# Mutating a nanobody against a bis(5'-nucleosyl)-tetraphosphatase

The starting design was a 126-residue nanobody modelled against the symmetrical bis(5'-nucleosyl)-tetraphosphatase of Negativicutes.

Target sequence: MTKSYEEMRTILEQQLTEGRYRHSLGVADTAASLARRFGMNEERARVAGLLHDCGRTYEVTELPLEARRRGIPIGKIESAMPLLLHAYVGAYLIYEVYGVNDAAIAQAIWRHTVGGANMTALDKIIYFADMIEPSRTYPEVERLRELARTASLDEMMLVGLTESILFVAQKGGLIHPDTVTARNELLLEQH

Starting nanobody: EVQLLESGGGLVQPGGSLRLSCAASGFTLRSYDMSWVRQAPGKGPEWVSGIGPFLGRTYYADSVQGRFTISRDNSKNTLYLQMNSLRAEDTAVYYCARDQSLPGYGKYSTDDLDSRGQGTLVTVSS

Here is the predicted structure of the unmutated complex.
């Protein structure tokens, strides 16, 4: 990494709204705590959490152009919901802006909104940290935080992905196929 | 540029009706959770009603359930709030808001409500 954590925070604070920045700080700390619990590198998880939303520097109207400039594929779901592109663009911004040359961090950021195939432990940690960080106040969050203290990472992920799909379906939204793939892989891996 | 333009407010007697409109531009309205939020004089923001993306399932605060109806016209990219049986306590500036948290993809937060319009004033007075 060619920038310090403090330099990354300073840049991020200038790029995001105050609320998005505070959320990013919460995800960084939560991801580090989960990494400690699961024997993973805390600093790596903290950086991935801090930067997971860095693509939100762009307005929703800018994201398709920024994705195309980087050769990022734009599928049918992303075309209908361009805000999803922030994760994919963000995975590039960590190299371009934050001096983070770490493919595992880029992948965790790429997958943090909808999941994907073959999620690593770091991918799972960032996905779940985004759901439960301290600024979240939705009714189910305390149950998910309790799960994060007691369950395996894969059990946490199965519950988190299932809740996401149920919530999207109940509101009448589009279910991203990567979320379904991630959930089904976990179910098929149970022995 | 993302814009939200509220209209339809005014002065009305208790028991009256108003219909608020929110013209959206710079994004496809049906792709997001959309809400009406109100702010009474000297009070903090209060969530009033929401409509989900695509299929558009609706939900309401207890204080307005049965009196208010949220709807949208996707062809006009416009959100509506029909307000019936108005009461003095409904007096507020009303804002429409887009939810930028993508709730349901691991982002269960209403703190990301983006209300960037000027709002429209509703005054319920005899």
């Amino acid at each position: 990494m060619t920038k310090s954590y403090e330099e990354m925070r300073t840049i991020l604070e200038q790029q995001l709204t105050e609320g998005r920045y505070r959320h990013s700080l919460g995800v960084a700390d939560t991801a580090a705590s989960l990494a400690r619990r699961f024997g993973m590198n805390e600093e790596r998880a903290r950086v991935a959490g801090l930067l997971h939303d860095c693509g939100r520097t762009y307005e929703v109207t800018e994201l398709p152009l920024e994705a195309r400039r980087r050769g990022i594929p734009i599928g049918k779901i992303e075309s209908a919901m361009p805000l999803l592109l922030h994760a994919y663009v963000g995975a590039y911004l960590i190299y371009e802006v934050y001096g983070v040359n770490d493919a595992a961090i880029a992948q965790a950021i790429w997958r943090h909104t909808v999941g994907g195939a073959n999620m690593t432990a770091l991918d799972k940690i960032i996905y779940f940290a985004d759901m439960i960080e301290p600024s979240r106040t939705y009714p189910e969050v305390e149950r998910l935080r309790e799960l994060a203290r007691t369950a395996s990472l894969d059990e946490m992920m199965l519950v988190g992905l299932t809740e996401s799909i149920l919530f999207v379906a109940q509101k009448g939204g589009l279910i991203h196929p990567d979320t379904v793939t991630a959930r089904n892989e976990l179910l098929l891996e149970q022995h | 540029e993302v814009q939200l333009l509220e209209s339809g407010g005014g002065l009305v007697q208790p028991g009256g009706s108003l219909r608020l409109s929110c013209a959206a531009s710079g994004f496809t309205l049906r792709s997001y959770d959309m809400s009406w939020v109100r702010q009474a004089p000297g009070k903090g923001p209060e969530w009033v009603s929401g409509i989900g993306p695509f299929l558009g399932r609706t939900y309401y605060a207890d204080s307005v359930q049965g009196r208010f109806t949220i709807s949208r016209d996707n062809s006009k990219n416009t959100l509506y709030l029909q307000m019936n049986s108005l009461r003095a306590e409904d007096t507020a500036v009303y804002y429409c808001a887009r939810d930028q948290s993508l709730p349901g993809y691991g982002k269960y937060s209403t703190d990301d409500l983006d209300s960037r319009g000027q709002g429209t004033l509703v005054t319920v007075s005899s």

With each chain numbered sequentially, Asp33 in the nanobody's CDR1 loop formed a salt bridge with target Lys171, and CDR2 lay along target Gln170 to Leu174. In CDR3, Leu102 rested on target Leu83, Leu84 and Thr113, while Lys107 and Asp112 paired with target Asp130 and Arg20, respectively. All structures and outcomes here came from computation, not measurement.

## F54L, S101I and K107P

F54L, S101I and K107P probably impaired predicted binding severely. Binder Phe54 had contacted target Leu174, and proline could not reproduce the salt bridge from Lys107 to target Asp130. Either change may have mattered, but the variant could not be placed reliably, and the starting design remained the current lead.

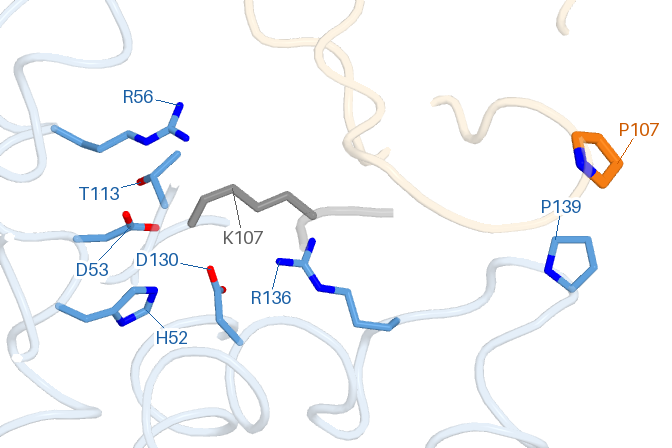
K107P overlaid on the earlier pose near target Thr113 and Asp130, with the old side chain gray, the new one orange and target residues blue. Only one of the repeated predictions is pictured each time, with dashes for its possible hydrogen bonds; the text counts only contacts that most of the models share.

## P103T, Y105A and Y108G

After P103T, Y105A and Y108G, the modelled interface was plausibly more stable, and this variant became the current lead. Binder Tyr105 had lain against target Thr113, Val114 and Val168, whereas Ala105 met Arg136 and Tyr138. Binder position 108 lost its contact with target Phe167, and Asp112 gained a salt bridge to target Arg136. Removing two bulky rings may have let CDR3 settle differently.

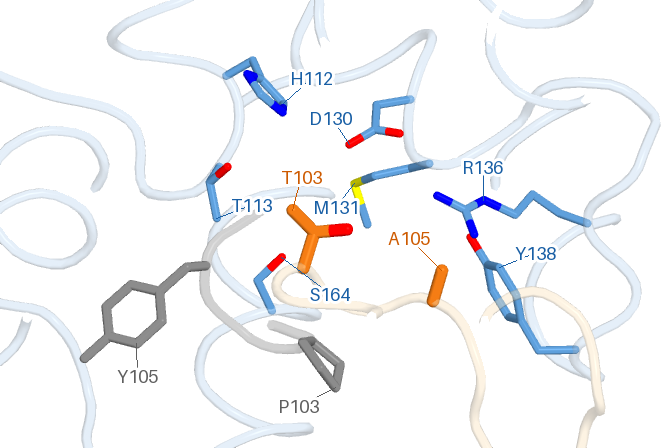
Y105A and P103T near target Asp130, Arg136 and Tyr138, with the old binder overlaid on the new pose.

## F54W, L55I and L102F

Against the target, the F54W, L55I and L102F form was predicted to perform far worse than the current lead. Binder Phe54 and Leu55 had covered target Gly172 to Leu174, and Leu102 had fitted against target Leu83, Leu84 and Thr113. Larger or differently branched side chains may not have fitted, although no dependable pose emerged to show this.

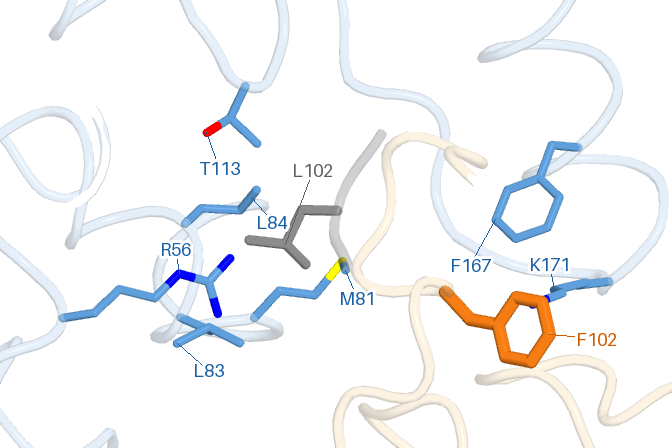
L102F overlaid on the earlier pose near target Leu83, Leu84 and Thr113.

## G52E and K107Y

G52E and K107Y probably caused a large loss of predicted binding. Binder Gly52 had grazed target Lys171, and Lys107 had by now moved onto target Phe167. Glutamate might have attracted the target lysine but may have lacked room at a glycine site. The variant's placement was too uncertain to tell.

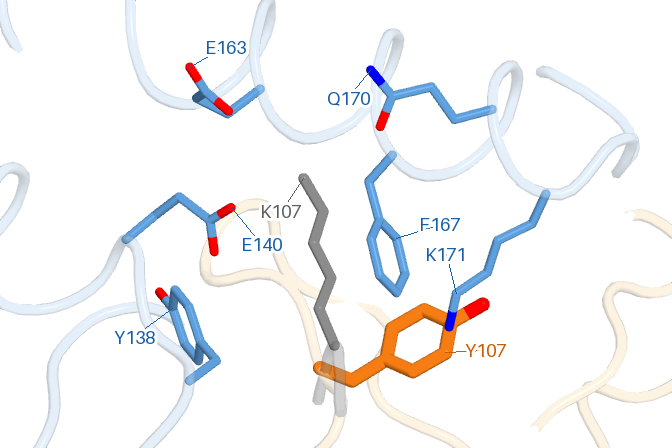
K107Y overlaid on the earlier pose near target Phe167 and Lys171.

## R57Y and Q100L

With R57Y and Q100L, the computed interface was plausibly more stable, and both mutations were carried forward. Binder Tyr57 kept the backbone hydrogen bond to target Lys171 and extended its packing to Gln170 and Gly172. Binder Leu100, like the glutamine, bonded through its backbone to target Arg56 and touched Leu83. Broader ring packing and a better hydrophobic match could each have contributed.

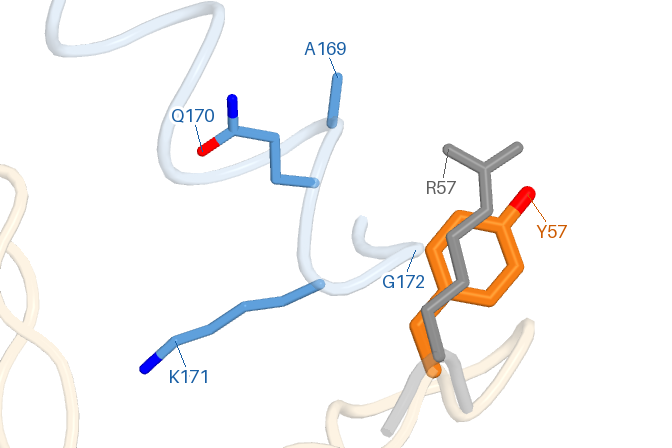
R57Y beside target Gln170, Lys171 and Gly172.

## G52E, L100W and T103D

The G52E, L100W and T103D form was expected to fare far worse than the current lead, and it had no reliable pose. Binder Thr103 had been hydrogen-bonded to target Asp130 and Arg136, so aspartate there risked repulsion from Asp130. Added bulk at binder positions 52 and 100 was another possible cause.

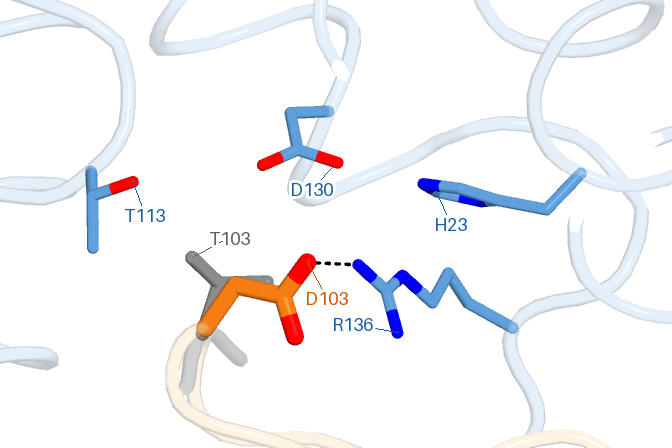
T103D near target Thr113, Asp130 and Arg136.

## L55F, R98K and G104K

L55F, R98K and G104K probably weakened predicted binding greatly. Binder Phe55 preserved the contacts with target Gly172, and Lys98 had no steady partner. Binder Lys104, replacing a glycine that only brushed the surface, formed a salt bridge with target Asp130 and contacted His112 and Met131. These apparent gains did not explain the result.

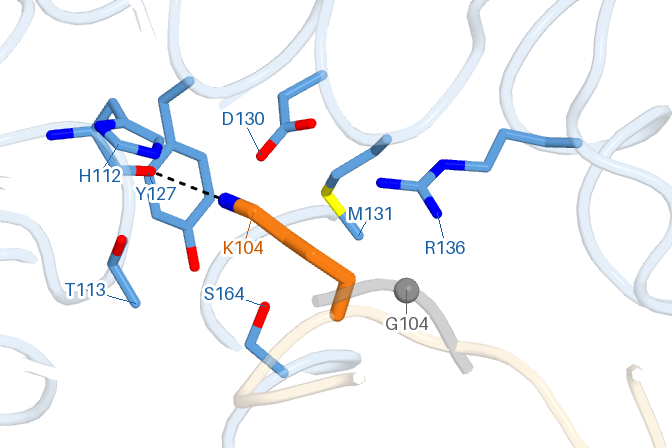
G104K among target His112, Asp130 and Met131.

## F54I, L55F and R98Y

After F54I, L55F and R98Y, the predicted interface was plausibly much less stable. Binder Phe54 had rested on target Met81 and Leu174, a hydrophobic pair that isoleucine might cover less well. Without a trustworthy pose, that effect could not be separated from those of the two new rings.

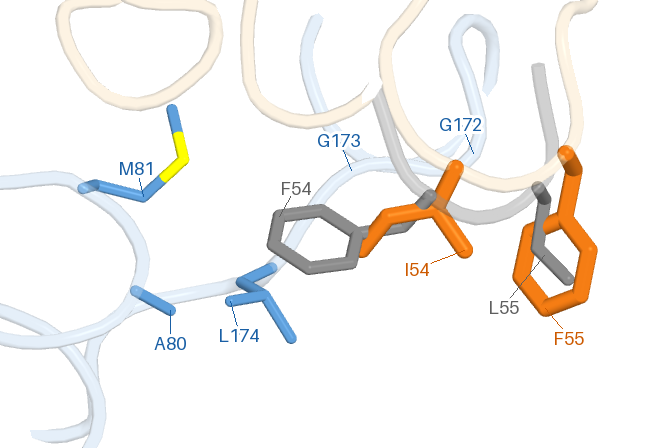
F54I and L55F near target Met81, Gly172 and Leu174.

## P53S, K107P and D111E

The P53S, K107P and D111E form was predicted to outperform the current lead, and replaced it. Binder Asp111 had scarcely reached target Ser135. The longer Glu111 hydrogen-bonded to it, packed against target Gly19 and His23, and made a backbone bond to Arg20, despite the like charge of target Glu133 nearby. Binder Pro107 met target Phe167, and Arg98 gained a salt bridge to target Glu59. Binder Ser53 made no lasting contact, and CDR2 lost its backbone bonds to target Lys171 and Gly172.

Binder Lys107 had already lost its steady contacts, so proline displaced no salt bridge. This may explain the contrast with the first variant, although the accompanying mutations also differed.

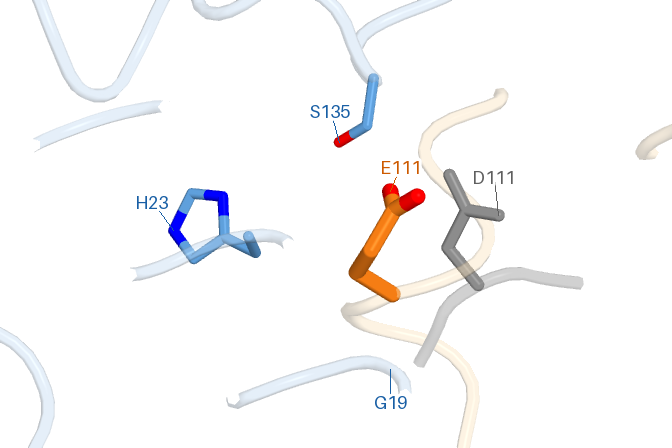
D111E beside target Gly19, His23 and Ser135.

## L100Q, G108D and E111D

L100Q, G108D and E111D probably reduced predicted binding sharply. The shorter binder Asp111 lost target Gly19, His23 and Ser135 yet stayed near Glu133, perhaps retaining repulsion with less compensation. Binder Gln100 lacked the backbone bond to target Arg56, and Asp108 exchanged a bond to target Thr137 for contacts with Tyr138.

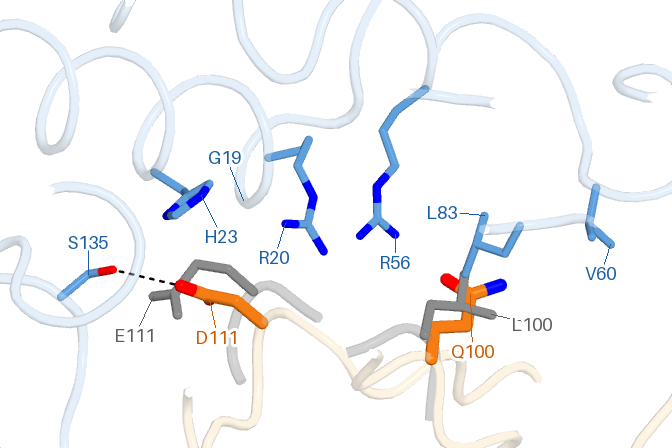
E111D and L100Q with target His23, Arg56, Leu83 and Ser135.

## Y57R, Y59K and S101F

Following Y57R, Y59K and S101F, the modelled interface was plausibly far less stable. Binder Tyr59 had leaned on target Phe167 and Lys171, whereas Lys59 held neither. Binder Arg57 remained engaged, and Phe101 reached target Arg136 and Tyr138. Lost aromatic packing and added positive charge near target Lys171 may have outweighed those contacts.

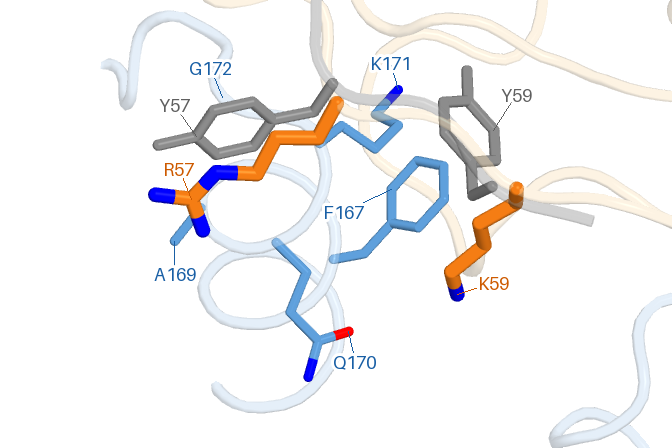
Y57R and Y59K near target Phe167, Gln170 and Lys171.

## L55W, A105K and P107W

The L55W, A105K and P107W form performed much worse than the current lead in the predictions. Binder Ala105 had touched target Tyr138 and Glu163, while Lys105 paired with target Asp130 but sat close to the positive Arg136. Binder Trp107 met target Lys171 instead of Phe167, and Trp55 stayed on target Gly172. Repulsion and displaced packing were both possible causes.

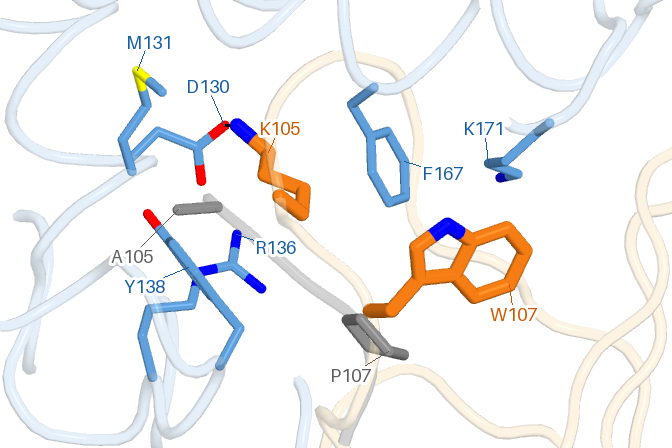
A105K and P107W near target Asp130, Arg136 and Lys171, with the old binder overlaid on the new pose.

## D33S, F54L and L100Q

D33S, F54L and L100Q probably impaired computed binding heavily. Binder Ser33 lost the salt bridge to target Lys171, Leu54 left target Met81 and Leu174 for Gly172, and binder Gln100 had no persistent contact. The pose shifted, suggesting that the replaced residues had together helped to orient the nanobody.

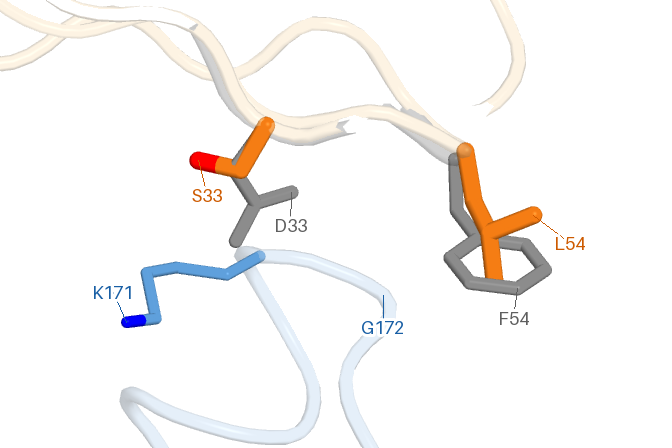
F54L and D33S near target Lys171 and Gly172, with the old binder overlaid on the new pose.

## R98N, A105W and D112Y

After R98N, A105W and D112Y, the modelled interface was plausibly less stable. Binder Asn98 gave up the salt bridge to target Glu59, and Tyr112 those to target Arg20 and Arg136. The tyrosine hydrogen-bonded to target His23 and Asp53, and binder Trp105 lay on target Arg136 and Tyr138, apparently without making up for the lost charge pairs.

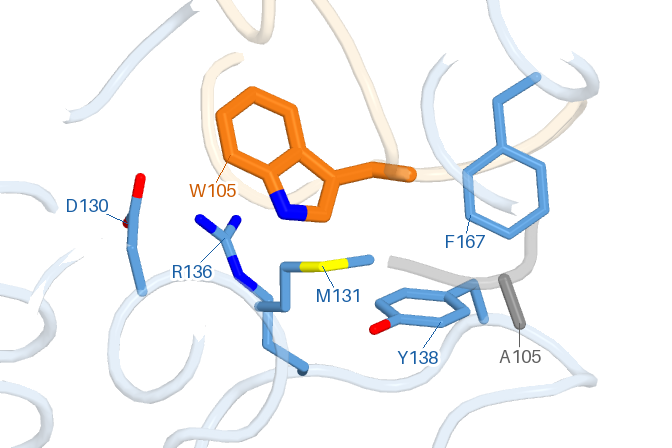
A105W near target Arg136 and Tyr138, with the old binder overlaid on the new pose.

## L55F, L100W and E111A

Against the target, the L55F, L100W and E111A form was predicted to do worse than the current lead. Binder Ala111 retained target Arg20 and His23 but lost Gly19 and the bond to Ser135. Binder Trp100 reached target Val60 but lost the backbone bond to Arg56, while Phe55 stayed on target Gly172. The missing hydrogen bonds may have caused the decline.

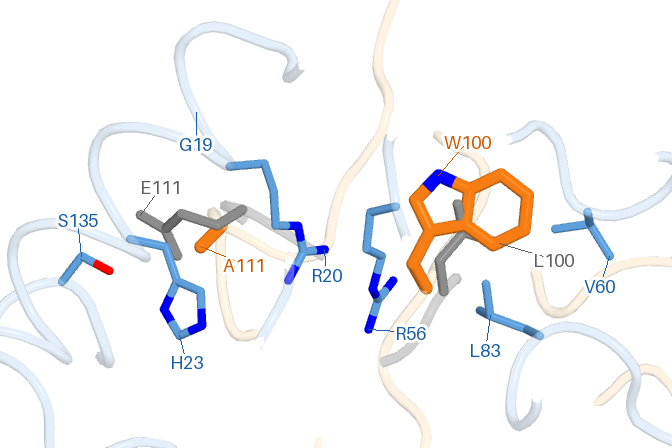
E111A and L100W with target His23, Arg56, Val60 and Ser135.

## D33E, G104I and G106L

D33E, G104I and G106L probably lowered predicted binding by a wide margin. Binder Glu33 kept the salt bridge to target Lys171, and both new hydrophobic side chains packed against target Tyr138. However, binder Ala105 lost target Tyr138 and Glu163, and Arg98 parted from target Glu59. The glycines may have permitted a loop shape that larger residues disturbed.

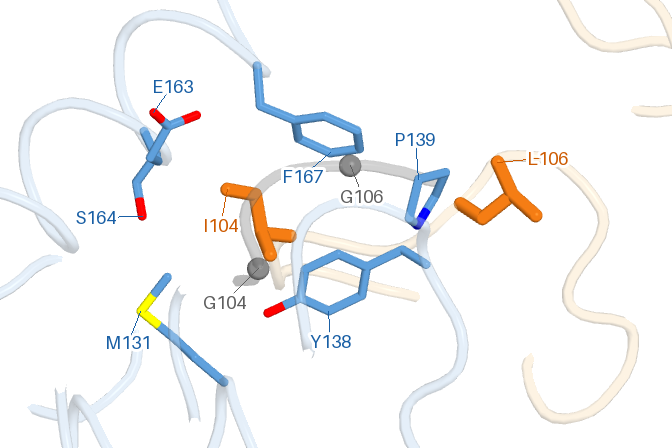
G104I and G106L near target Met131, Tyr138, Pro139 and Phe167.

## Y57R and E111D

With Y57R and E111D, the computed interface was plausibly much less stable. Binder Arg57 bonded to the backbone of target Ala169 and Gln170 but no longer covered Gly172, and Asp111 kept only a glancing contact with target Ser135. This double reversion supported the tyrosine, the glutamate or both, without separating them.

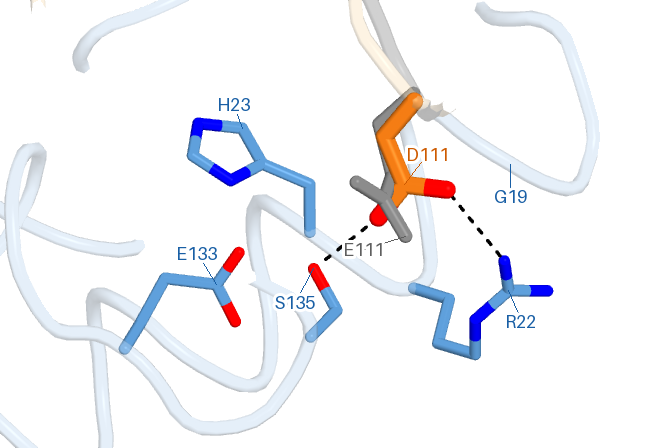
E111D near target Gly19, His23, Glu133 and Ser135.

## L102V, S109A and D112G

The L102V, S109A and D112G form was predicted to perform on a par with the current lead, which was retained. Binder Val102 kept leucine's contacts with target Leu83, Leu84 and Thr113. Binder Ala109 lost a hydrogen bond to target Arg136, and Gly112 lost the salt bridges to target Arg20 and Arg136. These links may have been dispensable, or offset by new packing from binder Leu100 and Glu111.

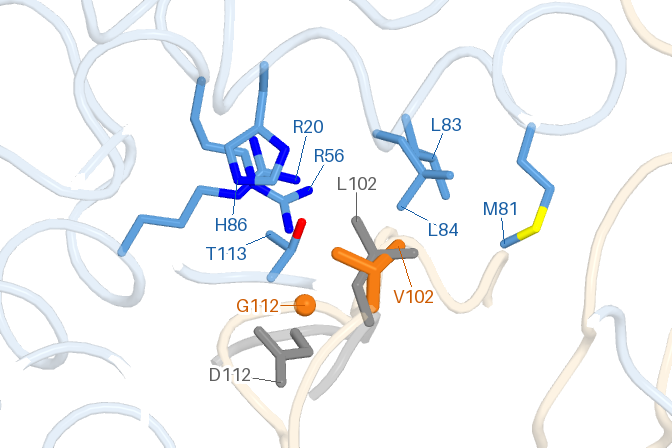
L102V and D112G with target Arg20, Leu83, Leu84 and Thr113.

## The final design and what the target favored

The best design carried P53S, R57Y, Q100L, P103T, Y105A, K107P, Y108G and D111E. It was predicted to bind far better than the start, with a confidently modelled interface.

Final nanobody: EVQLLESGGGLVQPGGSLRLSCAASGFTLRSYDMSWVRQAPGKGPEWVSGIGSFLGYTYYADSVQGRFTISRDNSKNTLYLQMNSLRAEDTAVYYCARDLSLTGAGPGSTEDLDSRGQGTLVTVSS

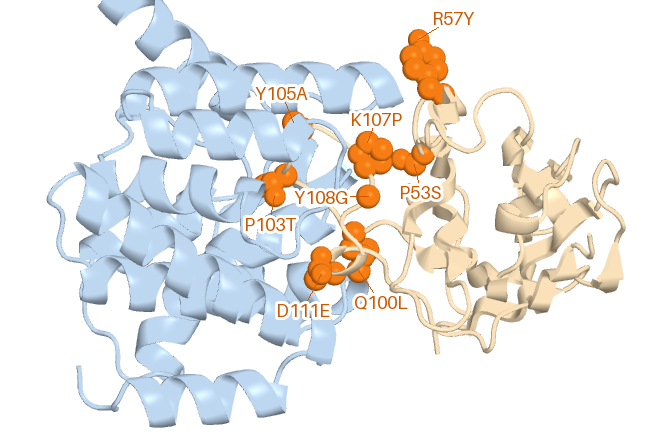
The final complex, with the target pale blue, the binder pale orange and side chains that differ from the start as orange spheres.

Because mutations came in groups, preferences at single positions remained inferences. Around target Lys171, the predictions favored an acidic binder residue 33 and tyrosines at 57 and 59, with Phe54 covering target Met81 and Leu174. Near target Leu83, they favored aliphatic binder residues: leucine at 100, and leucine or valine at 102.

Elsewhere in CDR3, they favored a neutral Thr103 bonding to target Asp130, small residues at 104 to 106 and 108, Pro107 against target Phe167, Arg98 opposite target Glu59, and a glutamate at 111 long enough to reach target His23 and Ser135. Binder Ser109 and Asp112 appeared more negotiable. The predictions disfavored variants that replaced binder Gly52, Phe54 or Leu55, added bulk to the CDR3 tip, or brought like charges near target Asp130, Arg136 or Lys171.